The target is a RelE/ParE family toxin of a type II toxin-antitoxin system from Methanomicrobia.

Target sequence: MTKPPYDMEVVDKLRKDIEQLERRDKIVYNAIIKRMLRIAEDPYLGKPLKGVLKSKRRVHVGHFVLICEIDENEHKVIFLEFAHHDEAYKRT

Starting nanobody, numbered sequentially along the chain: EVQLVESGGGLVQAGGSLRLFCAASGFTVSDNSLAWLRQAPGKRREWVALIQKSGNTIYADSVKDRFTISRDNAKNTVSLQMNSLKPEDTAIYFCARFSLSRLHLWGQGTQVTVSS

This is the structural model for those sequences.
């Protein structure tokens, strides 16, 4: 039995960061969009998770870590934030 | 009223080509991002190609270099040129409006059947 793809929701701060990234680095932008689309197709890809109304997941996309959660009641994936690994190391 | 209508599907031999069309009404394709998705029997619906408002295009790895998404602003349509078709490309193809907020507004789909 096949479920429809999950709806995507992107919180406002992350949306703005992604929009700026399109101008600064289109290759990374495209990789993030592809990964988000893949997650919306099957947010449990690989190993099934136990039913949770909201659970945060951490996913690597190249040099970025993307944080999202799954809302099964609304059949959607909510993308919450990402951070560039190199920028985190620069702050030390 | 906002609407998307897919057309151009049919039966084609493996290795052949087919062009799908998506006619939009109630909004302007050049001001929006649009996607093609497909669903084969018993499988999940998967995205195939995306054309963004900026003109940037993104393809699923399974169709890259074989499929081309494009738009015709004068006709308010988006199309999908499909070359080197394989039996695994057999599916119902859907046109959809994409945004970072959500992927919504779907057409009814058009059937593509690729025979070996």
């Amino acid at each position: 039995m096949t479920k429809p793809p999950y709806d995507m929701e992107v919180v406002d701060k992350l949306r703005k960061d992604i929009e700026q990234l399109e101008r600064r680095d289109k290759i990374v932008y495209n990789a993030i969009i592809k990964r988000m689309l893949r997650i919306a197709e099957d947010p449990y890809l690989g190993k099934p998770l136990k039913g949770v109304l909201k659970s945060k997941r951490r996913v690597h996309v190249g040099h970025f870590v993307l944080i999202c959660e799954i809302d099964e009641n609304e059949h959607k994936v909510i993308f919450l934030e990402f951070a560039h690994h190199d920028e985190a190391y620069k702050r030390t | 009223e906002v609407q998307l209508v897919e057309s151009g599907g049919g039966l084609v031999q493996a290795g052949g080509s087919l062009r799908l069309f998506c006619a939009a009404s109630g909004f302007t394709v050049s001001d929006n991002s649009l996607a093609w998705l497909r669903q084969a029997p018993g499988k999940r619906r998967e995205w195939v190609a995306l054309i963004q408002k900026s003109g940037n295009t993104i393809y699923a790895d399974s169709v890259k270099d074989r499929f081309t998404i494009s738009r015709d602003n004068a006709k308010n349509t988006v199309s999908l040129q499909m070359n080197s078709l394989k039996p695994e490309d057999t599916a119902i193809y859907f046109c959809a409006r994409f945004s970072l907020s959500r992927l919504h507004l779907w057409g009814q789909g058009t059937q593509v059947t690729v025979s070996s």

All structures and binding changes described here are computational predictions, and none has been measured.

Round 1 introduces Ile58Phe and Leu100Ser into the nanobody. Ile58, in CDR2, packs against the target's helical residues Asn30, Ile33 and Lys34, while Leu100, in CDR3, contacts target Val10 and Arg15. Predicted binding is greatly reduced, and the starting design remains the parent. No reliable pose emerges. Phenylalanine may crowd the helix, and serine probably leaves nonpolar surface uncovered.

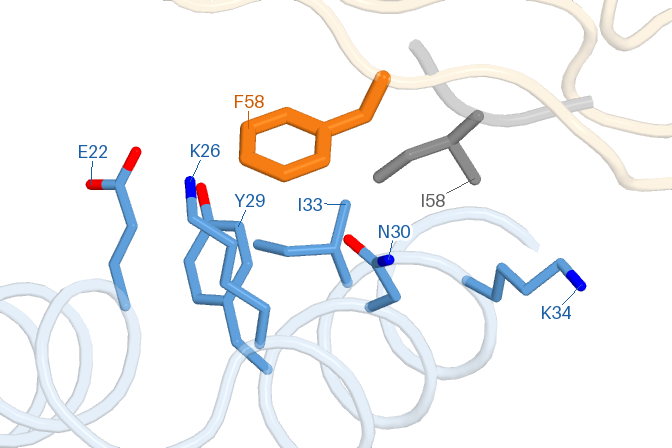
Ile58Phe near target Asn30, Ile33 and Lys34, with the old side chain gray, the new one orange and target residues blue. These views use one predicted model apiece and draw its polar contacts as dashes; some don't hold up in repeat predictions, and the text doesn't count them.

Round 2 combines Ile58Asp, at the same helix contact, with Ser101His in CDR3, where serine grazes target Met8 and Glu9. The variant ranks far below the parent. Its placement is uncertain, but burying a carboxylate beside target Ile33 would plausibly cost more than nearby Lys34 could repay.

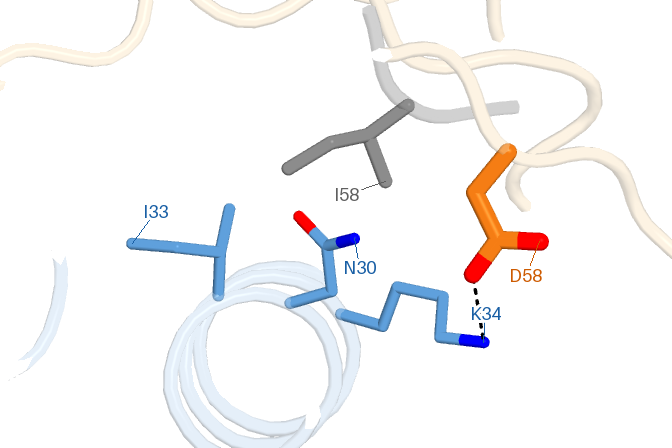
Ile58Asp with target Asn30, Ile33 and Lys34.

Round 3 makes the mutations Ser54Arg, Asn56Phe, Phe98Leu and Leu100Pro. In CDR2, Ser54 hydrogen-bonds to target Glu22, and Asn56 to target Asn30 while resting against Lys26. In CDR3, Phe98 contacts target Met8 and Leu37, and Leu100 meets Val10 and Arg15. The predicted effect is strongly negative, with no dependable pose. Lost CDR2 hydrogen bonds and a proline constraining CDR3 are both possible causes.

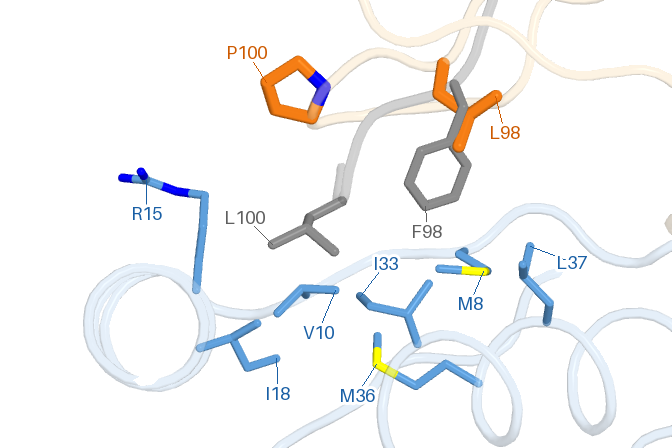
Leu100Pro and Phe98Leu, superposed on the parent's pose, near target Met8, Val10, Arg15 and Leu37.

Round 4 tests Asn56Pro and Tyr59Trp in CDR2. Asn56 contacts target Lys26 and Asn30, whereas Tyr59 only brushes target Lys34. Predicted affinity is lower. The complex is not modelled with confidence, though proline cannot reproduce the side-chain hydrogen bond to Asn30 and may distort the loop.

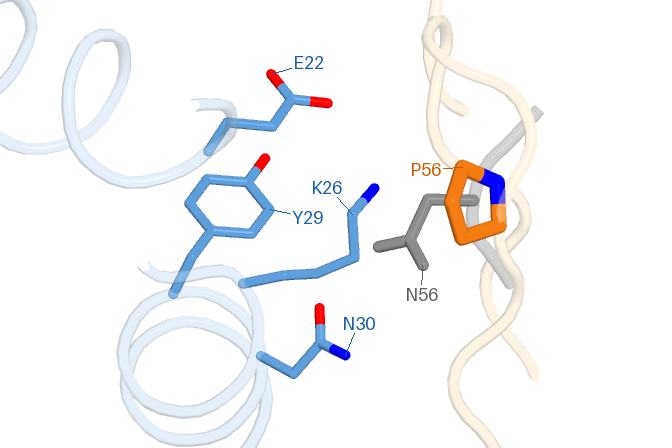
Asn56Pro with target Lys26, Tyr29 and Asn30.

Round 5 pairs Leu100Asp with Arg102Tyr. Leu100 lies against target Val10 and Arg15, and CDR3 residue Arg102 makes a main-chain hydrogen bond with Met8 in a target strand. The pair is predicted to be deleterious and yields no trustworthy pose. Although aspartate could in principle pair with Arg15, this site probably needs nonpolar packing more than charge.

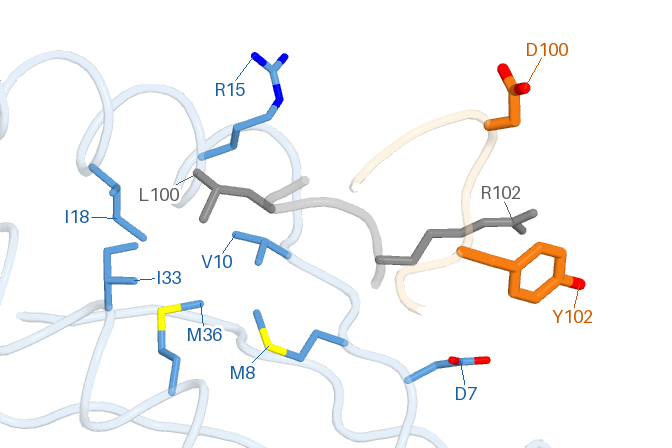
Leu100Asp and Arg102Tyr, superposed on the parent's pose, near target Met8, Val10 and Arg15.

Round 6 introduces Gln52Met in CDR2 and Leu103Arg in CDR3. Gln52 both packs against and hydrogen-bonds to target Tyr29, and Leu103 lightly touches target Asp7. Predicted binding is improved, and the variant becomes the parent. Met52 keeps the Tyr29 packing without the hydrogen bond, Arg103 has no persistent partner, and nanobody Phe98 now reaches target Ile33. Methionine may suit the aromatic ring, but neither mutation is tested alone.

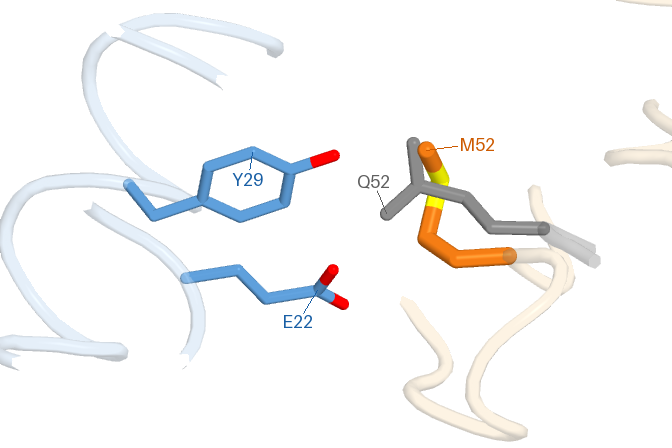
Gln52Met with target Glu22 and Tyr29.

Round 7 tests Phe98Ile and Leu100Ile. In the current parent, Phe98 contacts target Met8, Ile33 and Leu37, and Leu100 contacts target Val10, Arg15, Ile18 and Met36. This variant ranks lower. Ile98 only skims Met8, and Ile100 retains just Val10 and Arg15. Nanobody Met52, His104 and Trp106 gain packing on target Ile33, Asp7 and Pro5, respectively, but this apparently cannot offset the shorter reach into the hydrophobic patch.

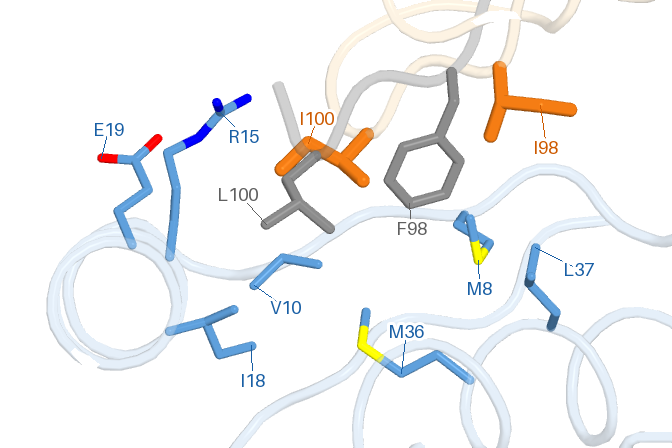
Leu100Ile and Phe98Ile near target Met8, Val10, Ile18, Met36 and Leu37.

Round 8 combines Asn56Ser, Ile58Pro, Leu100Ile and Ser101Gly. Asn56 and Ile58 cover the target helix from Lys26 to Lys34, Leu100 sits in the patch around target Val10 and Met36, and Ser101 rests on target Arg15. Predicted affinity is much lower, and no pose can be assigned with confidence. Trimming contacts in both loops at once probably leaves too little to anchor the nanobody.

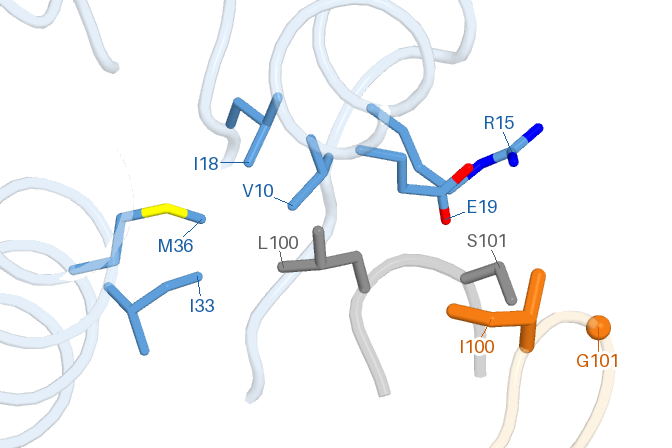
Leu100Ile and Ser101Gly, superposed on the parent's pose, near target Val10, Arg15, Ile18 and Met36.

Round 9 makes the mutations Phe98Val and Leu100Phe, replacing the ring on target Met8, Ile33 and Leu37 and the leucine on target Val10, Arg15, Ile18 and Met36. The predicted effect is positive, and both are carried forward. Phe100 packs against Met8, Val10, Ile33 and Met36 and forms a main-chain hydrogen bond with Val10, while Val98 scarcely touches Met8. Nanobody Trp106 gains target Pro5, and Met52 loses target Tyr29. The small valine may make room for a ring at 100 that bridges the target's strand and helix.

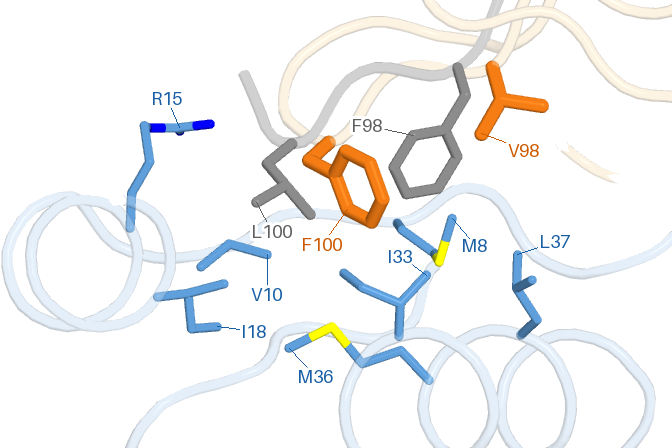
Leu100Phe and Phe98Val near target Met8, Val10, Ile33 and Met36.

Round 10 introduces Ser54Glu, Asn56Gln, Ser99Ile and Phe100Met. Ser54 and Asn56 hydrogen-bond to target Glu22 and Asn30, CDR3 residue Ser99 grazes target Met8, and Phe100 occupies the hydrophobic patch. The set is predicted to be strongly deleterious. Without a reliable pose the cause is unclear, but Glu54 could repel Glu22, and methionine lacks the ring's broad, rigid surface.

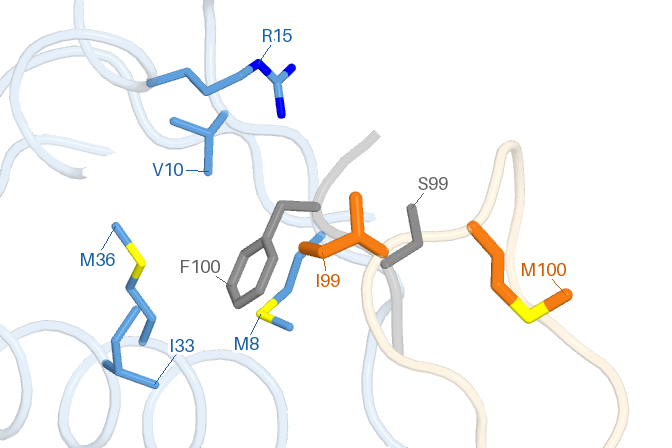
Phe100Met and Ser99Ile, superposed on the parent's pose, near target Met8, Val10, Ile33 and Met36.

Round 11 tests Asn32Tyr, Val98Phe, Phe100Leu and His104Asn. Asn32, in CDR1, has no stable contact, Val98 brushes target Met8, and Phe100 bridges strand and helix. His104, in CDR3, packs on target Asp7 and binds it through a backbone hydrogen bond. The variant ranks far lower. Tyr32 stays unengaged and Phe98 regains target Met8 and Leu37, but Leu100 lacks the ring's Met8 and Met36 contacts and its Val10 hydrogen bond. Asn104 leaves Asp7, and nanobody Arg103 loses its Asp7 packing and a salt bridge to target Glu74. A looser hold on the strand probably outweighs the contacts regained.

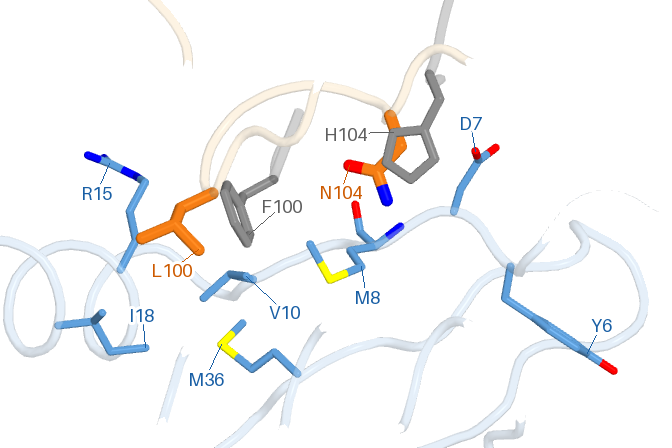
Phe100Leu and His104Asn near target Asp7, Met8, Val10 and Met36.

Round 12 pairs Val98Leu, at the edge of target Met8, with Phe100Ile, where the ring contacts target Met8, Val10, Ile33 and Met36. Predicted binding is sharply reduced. Leu98 merely brushes target Leu37. Ile100 keeps the main-chain bond to Val10 but packs only on Val10 and Arg15, suggesting that this bond cannot substitute for filling the patch.

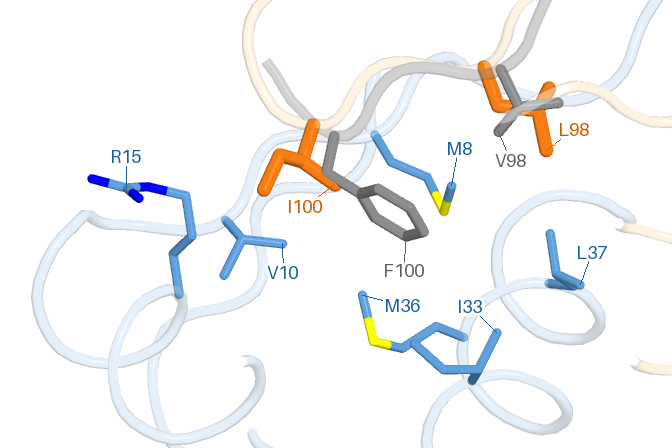
Phe100Ile and Val98Leu near target Val10, Arg15, Ile33 and Met36.

Round 13 introduces Ser99Met and Ser101Trp. Both serines lightly touch target Met8, and Ser101 also grazes target Arg15. The predicted effect is markedly negative. Met99 adds no real contact, Trp101 packs on Arg15, and nanobody Arg103 loses its salt bridge to target Glu74. These changes hardly explain so large a drop, although bulk on either side of Phe100 may strain the loop.

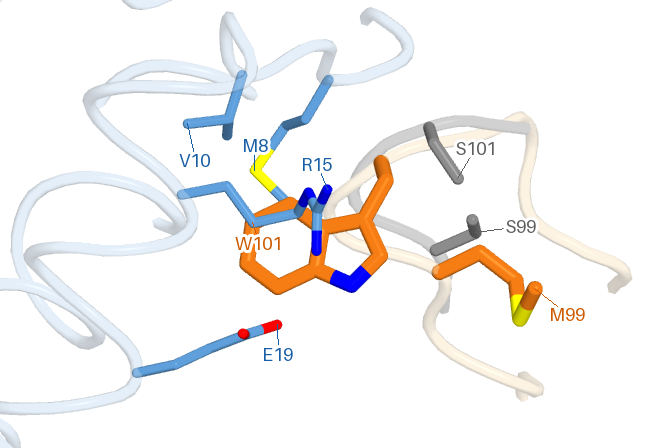
Ser101Trp and Ser99Met near target Met8, Val10 and Arg15.

Round 14 combines Ser54Gly, Ser99Thr, Ser101Tyr and Arg103Trp. Ser54 hydrogen-bonds to target Glu22, Ser99 and Ser101 skim target Met8, and Arg103 forms salt bridges with target Asp7 and Glu74. Predicted affinity is far lower. Gly54 and Thr99 make no lasting contact. Tyr101 engages target Arg15 and the Met8 backbone, and Trp103 spreads over target Pro5, Met8 and Leu37, hydrogen-bonding to Tyr6 and Asp7. However, nanobody Phe100 loses its Met8 packing and Val10 bond, and His104 its Asp7 bond. The new rings appear to disrupt a better CDR3 arrangement.

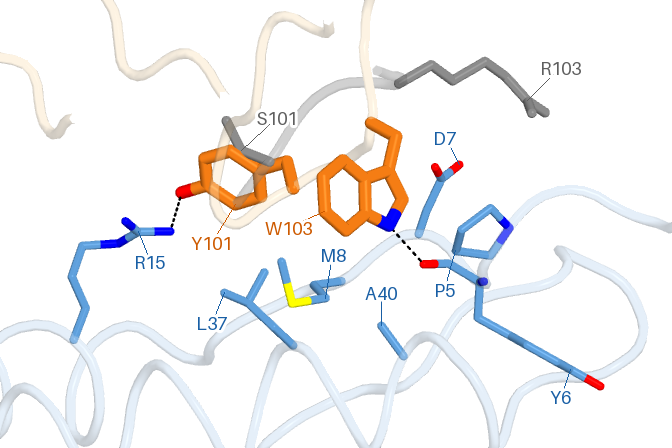
Arg103Trp and Ser101Tyr, with the parent superposed on the new pose, near target Pro5, Asp7, Met8 and Arg15.

Round 15 makes the mutations Ser33Asp, Ser101Asn, Arg102Gly and His104Asn. Ser33, in CDR1, has no steady partner, Ser101 and Arg102 graze target Met8, and His104 packs on and hydrogen-bonds to target Asp7. The combination is predicted to be beneficial and becomes the parent. Asn101 and Gly102 each form a main-chain hydrogen bond with Met8, and Asn104 keeps the backbone bond to Asp7. Asp33 remains unengaged, while nanobody Met52 regains target Tyr29. Asparagine and glycine tolerate unusual backbone angles and may help CDR3 pair with the strand, though no single mutation can be credited.

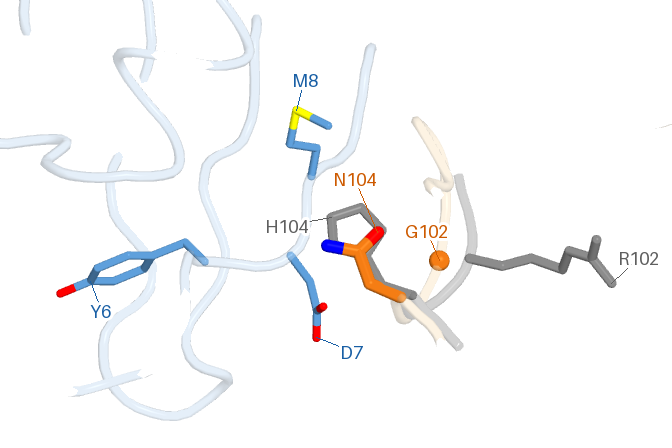
His104Asn and Arg102Gly with target Tyr6, Asp7 and Met8.

Round 16 tests Thr57Ile, Phe100Leu, Gly102Arg and Asn104His. Thr57, in CDR2, brushes target Asn30, Phe100 fills the hydrophobic patch, and Gly102 and Asn104 make backbone bonds to target Met8 and Asp7. Predicted binding is reduced. Ile57 has no stable contact, and His104 keeps the Asp7 bond and adds packing. Leu100 holds target Met8 and Val10 but misses Ile33 and Met36, and Arg102 loses the Met8 bond. Either loss could account for the decline.

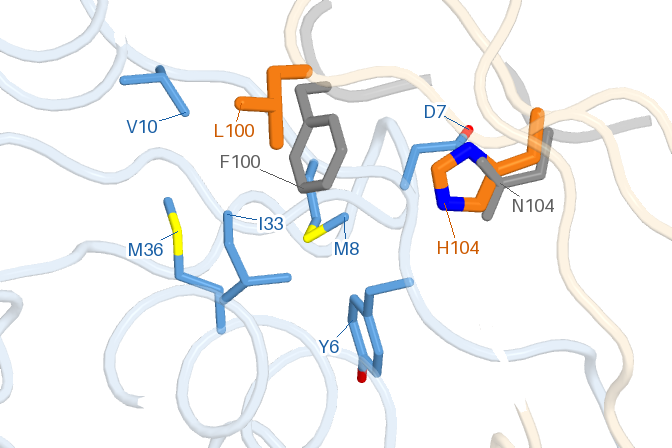
Phe100Leu and Asn104His near target Asp7, Met8, Val10, Ile33 and Met36.

Round 17 introduces Leu34Met and Ser99Leu. Leu34, in CDR1, makes no persistent target contact, and Ser99 just reaches target Met8. The variant ranks below the parent. Contacts at both positions are unchanged and do not explain the result, which may reflect packing within the nanobody.

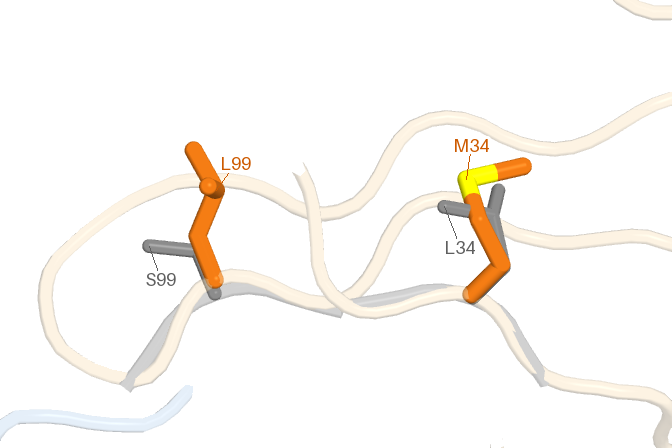
Ser99Leu and Leu34Met, with no target residue close enough to be drawn.

The best design is the round 15 variant, which also carries the mutations from rounds 6 and 9. Its predicted binding is far better than that of the starting design, and its interface is modelled with moderate confidence.

Final sequence: EVQLVESGGGLVQAGGSLRLFCAASGFTVSDNDLAWLRQAPGKRREWVALIMKSGNTIYADSVKDRFTISRDNAKNTVSLQMNSLKPEDTAIYFCARVSFNGRNLWGQGTQVTVSS

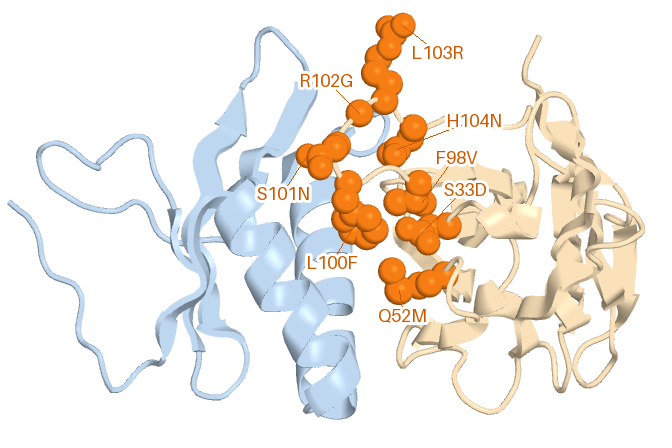
The final complex, with the target pale blue, the nanobody pale orange and side chains that differ from the start as orange spheres.

Against this target, the predictions favor a CDR3 that fills the hydrophobic patch and pairs with the adjacent strand. Phenylalanine at nanobody position 100, accompanied by a small valine at 98, covers target Met8, Val10, Ile33 and Met36. The backbone of Phe100, Asn101, Gly102 and Asn104 hydrogen-bonds to target Val10, Met8 and Asp7, and Arg103 lies against the acidic Asp7.

On the target helix, the favored CDR2 has nonpolar Met52 on Tyr29 and Ile58 on Asn30, Ile33 and Lys34, with small polar Ser54 and Asn56 bonding to Glu22 and Asn30. The nanobody framework also contributes, although it was never varied: Trp47 packs on target Lys34 and Leu37, Asp61 pairs with target Lys34, and Arg45 and Trp106 contact target Pro5.

The predictions disfavor giving up the ring at 100, placing polar residues there, enlarging Ser99, putting aromatics at 101, introducing proline at contact positions, and replacing Ser54, Asn56 or Ile58. Because every round changes several residues together, these preferences are inferred from combinations of mutations.